Designing a nanobody against multiprotein-bridging factor 1

The site on multiprotein-bridging factor 1 considered here mixes two kinds of chemistry. Leucines, a phenylalanine and an alanine offer nonpolar surface, while glutamates, a histidine and other polar groups lie among them in helices and loops. A binder has to cover the former while compensating the latter for any water it displaces.

The target sequence is: MINHLRELRATRGWSQQHLADQLEVSRQSINAIETGRYDPSLPLAFKIAELFELSIEAVFVSPSREK

The starting nanobody is: QVQLVESGGGLVQAGGSLRLSCAASGRIFHLLNIGWYRQAPGKQRELVAAISPQGSTEYGDFVKGRFTISRGNAKNTVYLQMNSLSVEDTAVYYCAAVVARNGKPIPTRDDQYDMWGQGTQVTVSS

The two are predicted to dock like this:
């Protein structure tokens, strides 16, 4: 899933580990989400979005239906 | 990393016009409040103009309709059109940005902005 998590984290000057601690997940999970290799659960997506005070759709790019 | 690069500064005669550009790198331009601050020697840094992702704007009181901020989403660039310049507009102009937050107004204090360009000099001669 395409997302802006890496960029948003960088605007705060946070390491992957700092973000992982805030969200109570592993750093490896943060890396996998940022690279698009793993999609967060819906509850985790809400926690991420709320942490940045954004909508889920601002952080995560909705997969387009195929055109 | 978002990086901000200002351009368009220089020397201009009083009464003249100048257009500043701020190009933002990366993929989150559409999430940013972006603004211009200026600082003259011996003075505090002050808001010139800021624009939200949705196109809402704020201006410093001294602008008085002389400047216009706009955003070119296709080029990831924010512009400041400066008209009717006077010697009091001589300063270094900085582009600044911060991620917009739902339900929050455009920040107007410089300490609310966490991404800054290197600045571009504007000099207005009489």
């Amino acid at each position: 899933m395409i997302n802006h998590l890496r960029e948003l984290r960088a605007t705060r000057g946070w390491s992957q580990q700092h973000l992982a601690d805030q969200l109570e997940v592993s750093r490896q999970s943060i890396n996998a989400i940022e690279t698009g290799r793993y999609d967060p659960s819906l509850p985790l997506a809400f926690k991420i979005a709320e942490l940045f005070e954004l909508s889920i759709e601002a952080v995560f790019v909705s997969p387009s239906r195929e055109k | 990393q978002v990086q901000l690069v200002e351009s368009g500064g220089g020397l201009v005669q009083a009464g003249g016009s100048l257009r500043l550009s701020c190009a933002a790198s990366g993929r989150i331009f559409h999430l940013l409040n972006i603004g211009w601050y200026r600082q003259a020697p011996g003075k505090q840094r002050e808001l010139v103009a800021a624009i939200s992702p949705q196109g809402s704007t704020e201006y410093g009181d001294f602008v008085k309709g002389r400047f216009t901020i706009s955003r070119g989403n296709a080029k990831n660039t924010v512009y400041l059109q400066m008209n009717s310049l006077s010697v009091e507009d001589t300063a270094v102009y900085y582009c600044a940005a911060v991620v917009a937050r739902n339900g929050k107004p455009i920040p107007t204090r410089d300490d609310q902005y966490d991404m800054w360009g290197q600045g571009t000099q504007v000099t207005v001669s009489s």

All structures and outcomes here are computed predictions, untested by experiment. Residues are numbered sequentially along each chain, without an antibody numbering scheme.

The nanobody starts with two loops on the target. In CDR1, Arg27 hydrogen-bonds to the backbone of target Asn3 and forms a salt bridge with target Glu7, while Ile28, His30 and Leu31 supply packing. CDR3 contributes Val99, Arg101, Asn102 and Met115. Each variant adds one mutation to the reference, the best design so far, and is compared with it. Mutations are always in the binder.

The first mutation is p.Asn102Leu. Asn102 lies against target Leu54, and its backbone hydrogen-bonds to that of target Glu53. The variant is predicted to bind better and becomes the reference. Leucine keeps both contacts, so the gain probably comes from setting a hydrocarbon, in place of a polar amide, against the target's leucine.

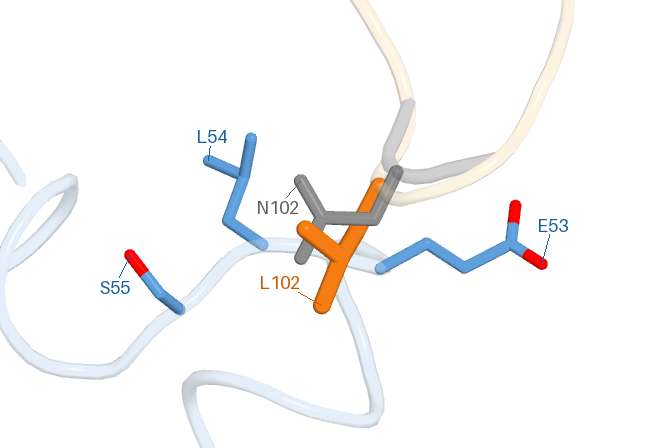
The p.Asn102Leu mutation, with the old side chain gray, the new one orange, and target Glu53, Leu54 and Ser55 blue. Throughout, dashed lines are the polar contacts of just the one model drawn; a bond that most other predictions lack is treated as absent in the text.

Val99 nestles against target Leu8, Thr11 and Leu54, and p.Val99Leu lengthens it by a carbon. Predicted affinity falls sharply, so valine stays. Leu99 meets Leu8 and Thr11, but both it and binder Leu102 lose their packing against Leu54. The longer side chain may push the loop out of position.

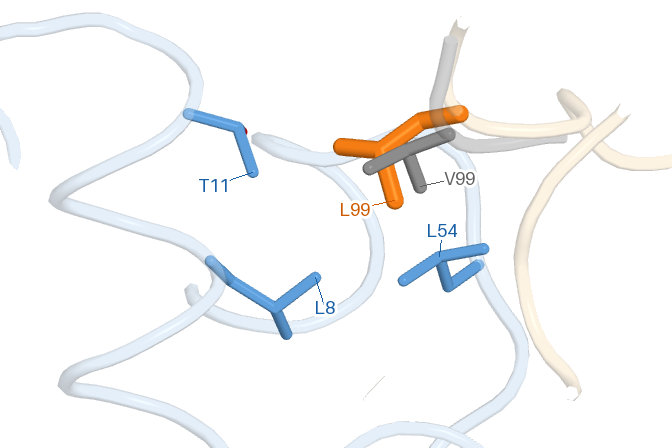
The p.Val99Leu mutation with target Leu8, Thr11 and Leu54.

Next door, p.Ala100Val enlarges an alanine that only grazes target Glu53 and Leu54. The mutation is predicted to be helpful and joins Leu102 in the reference. Valine brushes the same residues and also target Phe52. Such light contacts explain little, though a beta-branched residue might steady the loop.

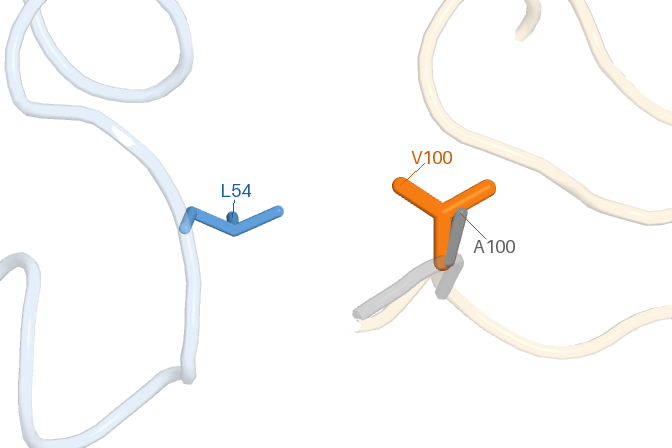
The p.Ala100Val mutation beside target Leu54.

In CDR1, p.Ile28Asn puts an amide where isoleucine rests on target His4 and Glu7. This is a much poorer predicted binder, and it is dropped. The variant cannot be placed reliably on the target, so its contacts are unknown. Isoleucine's nonpolar shape may be needed to seat the loop.

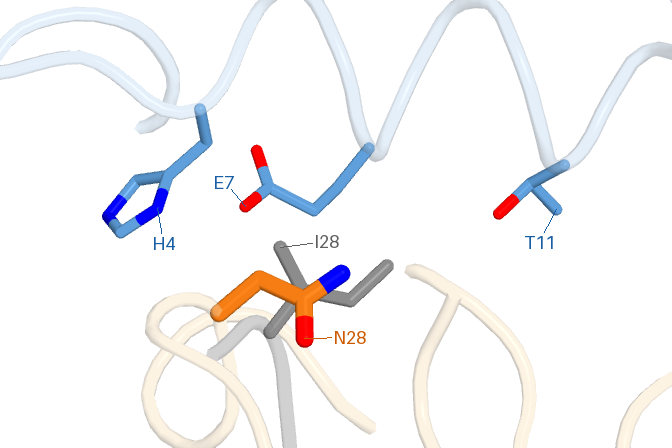
The p.Ile28Asn mutation with target His4, Glu7 and Thr11.

The mutation p.Leu102Tyr replaces the leucine that touches target Leu54 and shares a backbone hydrogen bond with target Glu53. The variant scores below the reference. Tyrosine preserves both interactions, so the contacts alone do not explain the loss.

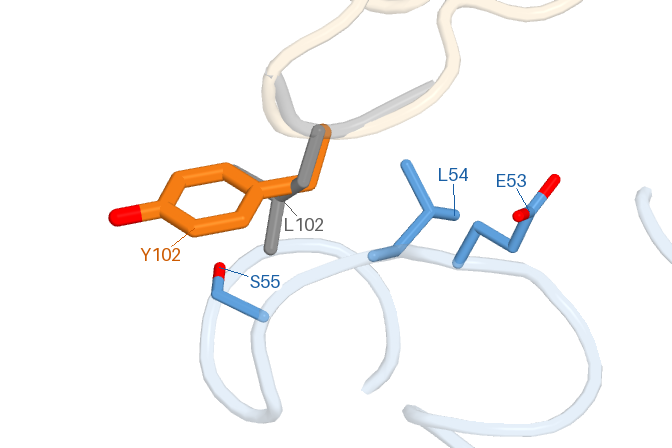
The p.Leu102Tyr mutation with target Glu53, Leu54 and Ser55.

With p.Leu102Phe, the same leucine gives way to a ring without a hydroxyl. Predicted affinity falls, and leucine is retained. Phenylalanine also keeps the contacts with target Glu53 and Leu54. Tyrosine's hydroxyl is therefore unlikely to be the whole problem, and a flat ring may simply fit less well than a branched aliphatic group.

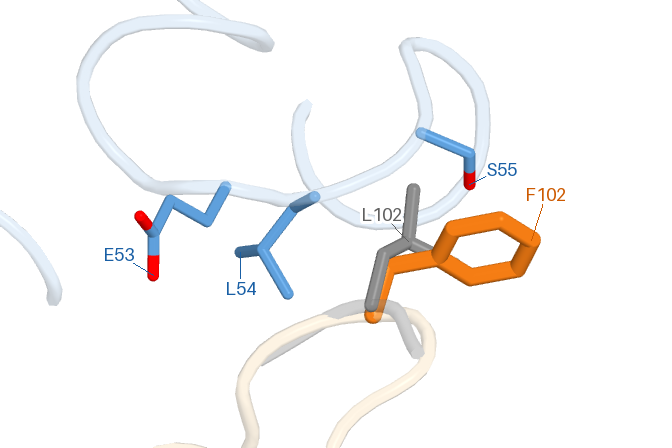
The p.Leu102Phe mutation with target Glu53, Leu54 and Ser55.

In CDR2, p.Ser56Gly removes a side chain that has no lasting contact with the target. The change is predicted to be harmless but brings no gain, and it is not kept. Glycine makes no stable contact either, as expected for a position outside the interface.

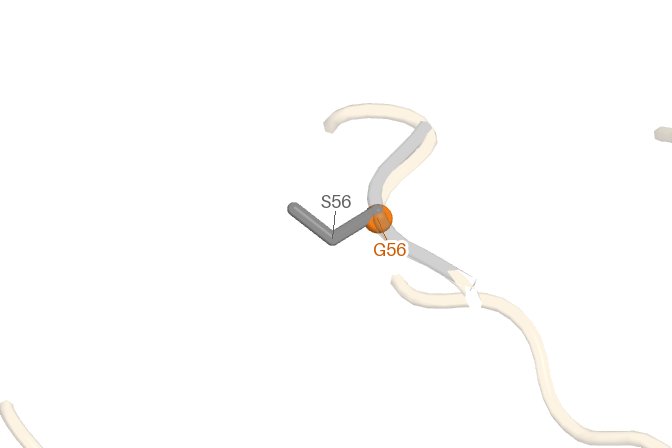
The p.Ser56Gly mutation, with no target residue near enough to draw.

Gly26 in CDR1 likewise has no steady partner on the target, and p.Gly26Tyr gives it a large side chain. The variant is predicted to bind worse and is set aside. Tyrosine finds no steady partner, so the cause may be indirect: glycine allows backbone angles that the loop could need.

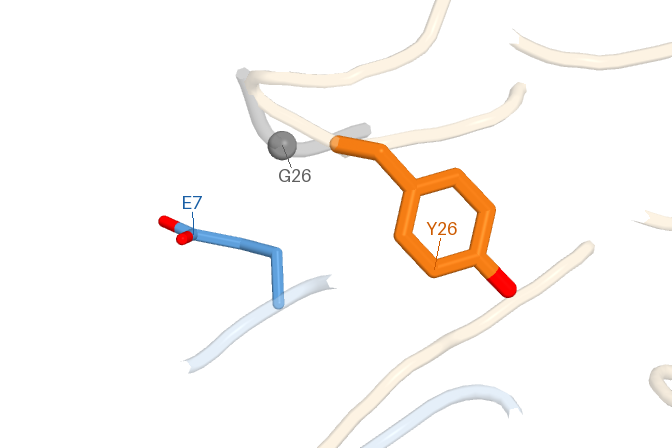
The p.Gly26Tyr mutation with target Glu7.

The mutation p.Val99Ala trims the valine lying against target Leu8, Thr11 and Leu54. It is predicted to be harmful. Alanine only skims Leu8 and Thr11 and no longer reaches Leu54, which probably leaves nonpolar space unfilled.

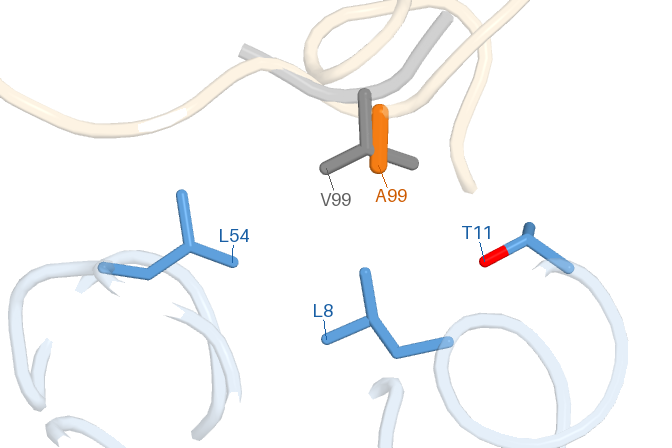
The p.Val99Ala mutation with target Leu8, Thr11 and Leu54.

In the other direction, p.Val99Trp presents the largest side chain to those same three target residues. Predicted affinity drops steeply, and valine remains. No dependable arrangement of the complex emerges, plausibly because an indole cannot fit the space that valine occupies.

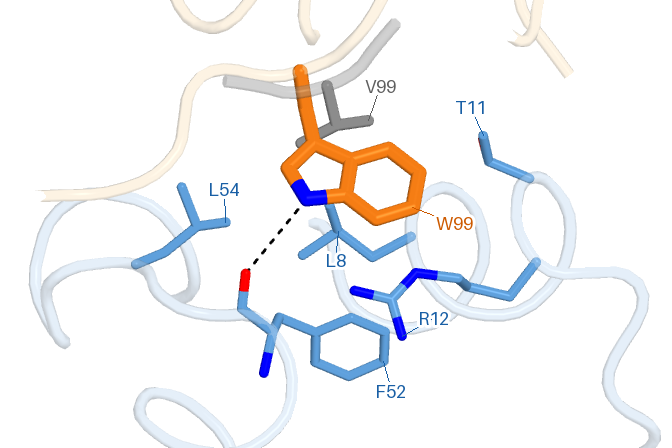
The p.Val99Trp mutation with target Leu8, Thr11, Arg12, Phe52 and Leu54.

The mutation p.Val99Leu now recurs with Val100 alongside, again replacing the valine that meets target Leu8, Thr11 and Leu54. The result is a poorer predicted binder than the reference. Leucine once more reaches Leu8 and Thr11 but misses Leu54. Since smaller and larger nonpolar residues all lose ground, this position appears to select for size and shape.

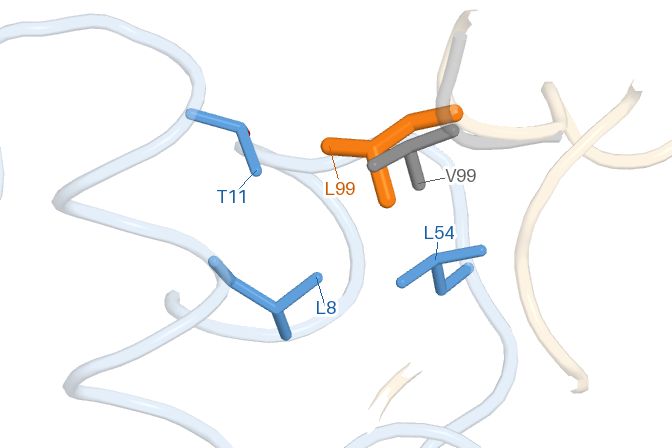
The p.Val99Leu mutation shown with target Leu8, Thr11 and Leu54.

Binder Leu31 sits against target Ala58, and p.Leu31Glu makes it acidic. The variant scores far below the reference. Its placement on the target is uncertain, but a likely cost is stripping water from a carboxylate next to a methyl group that offers nothing in return.

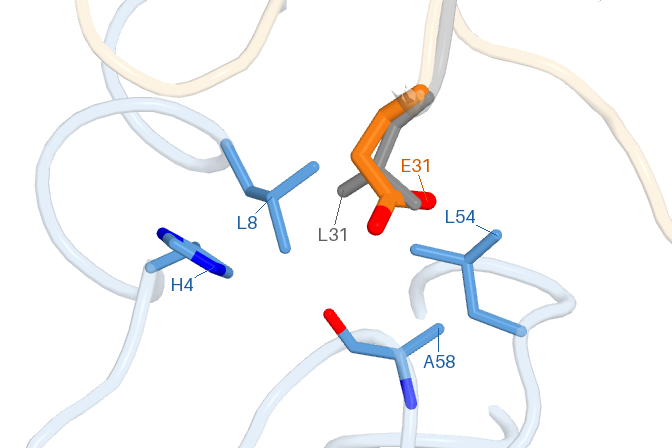
The p.Leu31Glu variant laid onto the reference pose, with target His4, Leu8, Leu54 and Ala58.

In CDR3, p.Asp114Thr removes the charge from a residue in glancing contact with target Thr11. Predicted affinity is essentially unchanged, and the reference stands. Threonine touches Thr11 just as lightly, apparently adding nothing.

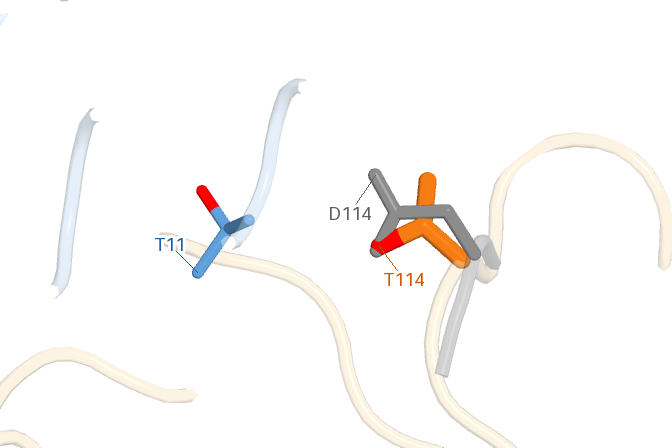
The p.Asp114Thr mutation beside target Thr11.

The mutation p.Leu102Trp puts an indole where leucine meets target Leu54 and bonds to the backbone of target Glu53. This variant is predicted to bind worse. The backbone hydrogen bond survives, but the packing against Leu54 is lost. All three aromatic residues trail leucine, which suggests that the spot suits a more compact, aliphatic group.

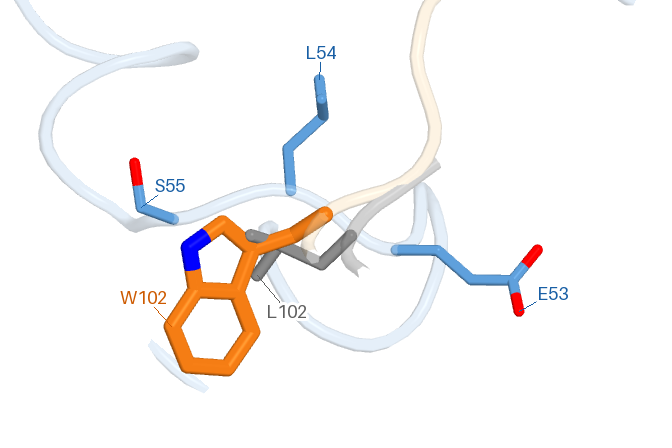
The p.Leu102Trp mutation with target Glu53, Leu54 and Ser55.

Binder Arg101 lies along target Glu53 and forms a salt bridge with it, and p.Arg101Glu reverses its charge. The mutation is predicted to be very harmful and is discarded. Glu101 still lies against Glu53, bringing two negative charges together. Binder Lys104 gains a salt bridge to Glu53, but this seemingly cannot offset the repulsion and the loss of arginine.

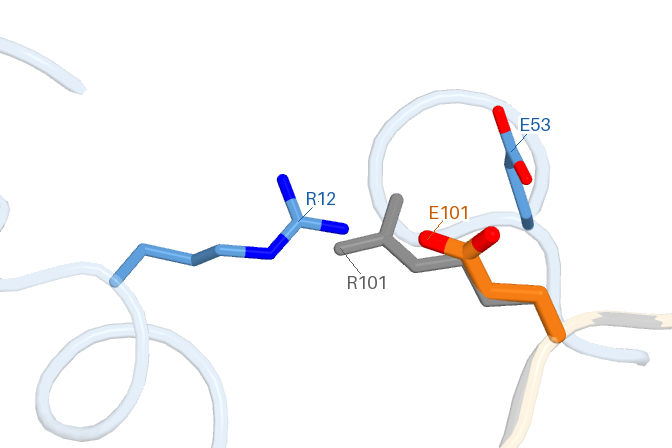
The p.Arg101Glu mutation with target Arg12 and Glu53.

With p.Asp114Asn, the aspartate that grazes target Thr11 becomes its neutral amide. Predicted affinity rises, and this variant becomes the reference. Asn114 hydrogen-bonds to the backbone of Thr11. Removing the charge with threonine brings no gain, so the benefit probably lies in an amide with the right reach and geometry for this bond.

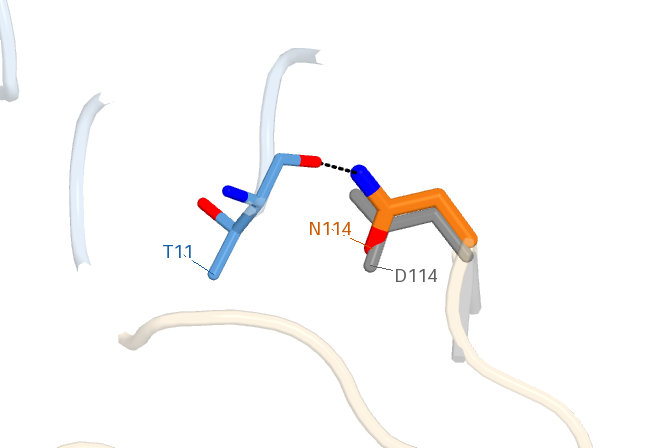
The p.Asp114Asn mutation beside target Thr11.

The mutation p.Leu31Arg places a positive charge where leucine meets target Ala58. The variant is predicted to bind far worse, and leucine stays. There is no trustworthy model of its contacts. With either charge disfavored, the simplest inference is that this position needs a nonpolar side chain.

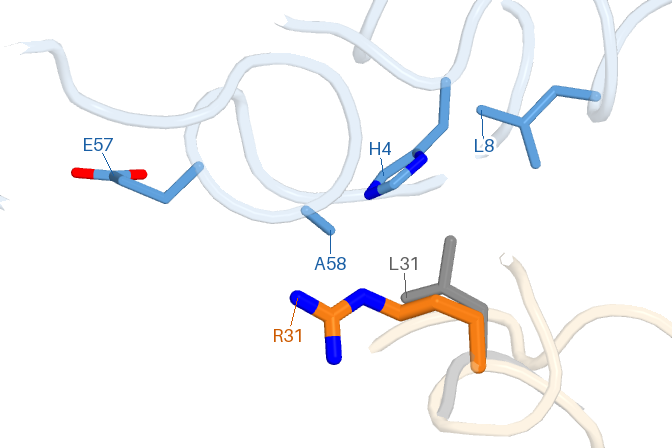
The p.Leu31Arg variant laid onto the reference pose, with target His4, Leu8, Glu57 and Ala58.

Val100 lightly brushes target Phe52, Glu53 and Leu54, and p.Val100Leu extends it. The variant scores level with the reference, which keeps valine. Leucine rests more fully on Leu54 but gives up the other light contacts, perhaps an even trade. As leucine is not beta-branched, added nonpolar bulk may explain valine's advantage over alanine better than loop stiffening does.

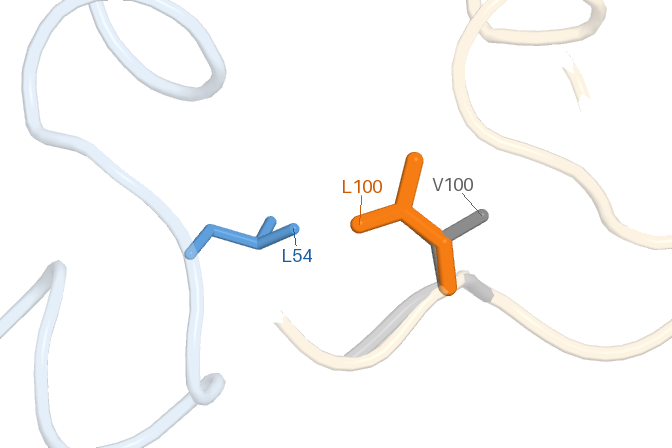
The p.Val100Leu mutation beside target Leu54.

The mutation p.Ile28Tyr substitutes an aromatic ring for the isoleucine on target His4 and Glu7. Predicted affinity falls a long way, and the variant is not kept. Its position on the target cannot be assigned with confidence. Both a small amide and a large ring fare badly here, pointing to a need for isoleucine's aliphatic shape.

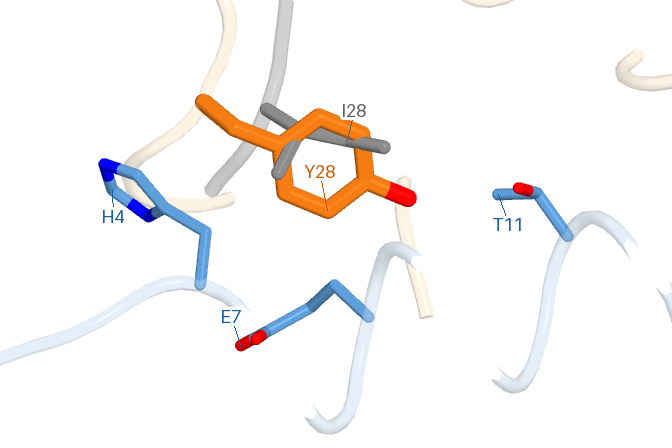
The p.Ile28Tyr mutation with target His4, Glu7 and Thr11.

The best design overall carries p.Ala100Val, p.Asn102Leu and p.Asp114Asn, all in CDR3. It is a far better predicted binder than the starting nanobody, and its interface is modelled with moderate confidence.

Its sequence is: QVQLVESGGGLVQAGGSLRLSCAASGRIFHLLNIGWYRQAPGKQRELVAAISPQGSTEYGDFVKGRFTISRGNAKNTVYLQMNSLSVEDTAVYYCAAVVVRLGKPIPTRDDQYNMWGQGTQVTVSS

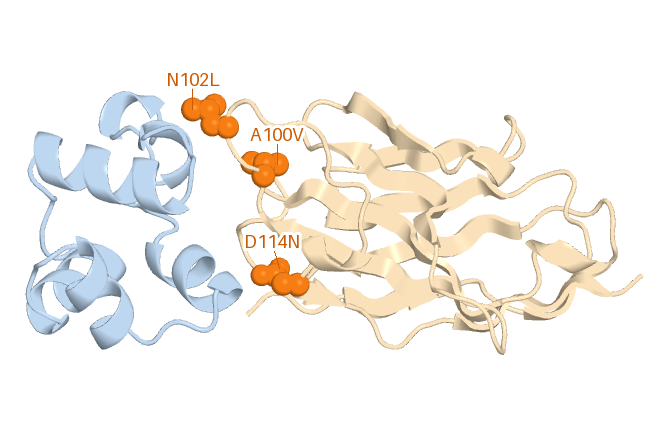
The final complex, with the target pale blue, the binder pale orange, and side chains that differ from the start as orange spheres.

Against this target, the predictions favor closely fitted aliphatic side chains. In the binder's CDR3, that means valine at 99 against target Leu8, Thr11 and Leu54, valine or leucine at 100, and leucine at 102 against target Leu54. In CDR1, it means isoleucine at 28 on target His4 and Glu7, and leucine at 31 on target Ala58.

Among polar residues, they favor asparagine at binder position 114, bonded to the backbone of target Thr11, and arginine over glutamate at 101. That arginine still lies against target Glu53 in the final model, although the salt bridge is no longer seen. Binder Arg27, His30 and Met115 keep their contacts with target Asn3 and Glu7, His4, and Thr11 respectively, but no variant tests them.

The predictions argue against resizing binder Val99, placing aromatic rings at 28 or 102, putting an amide at 28 or a charge at 31, and setting an acid opposite target Glu53. They also favor keeping binder Gly26 over a bulky replacement, even though it makes no steady contact with the target.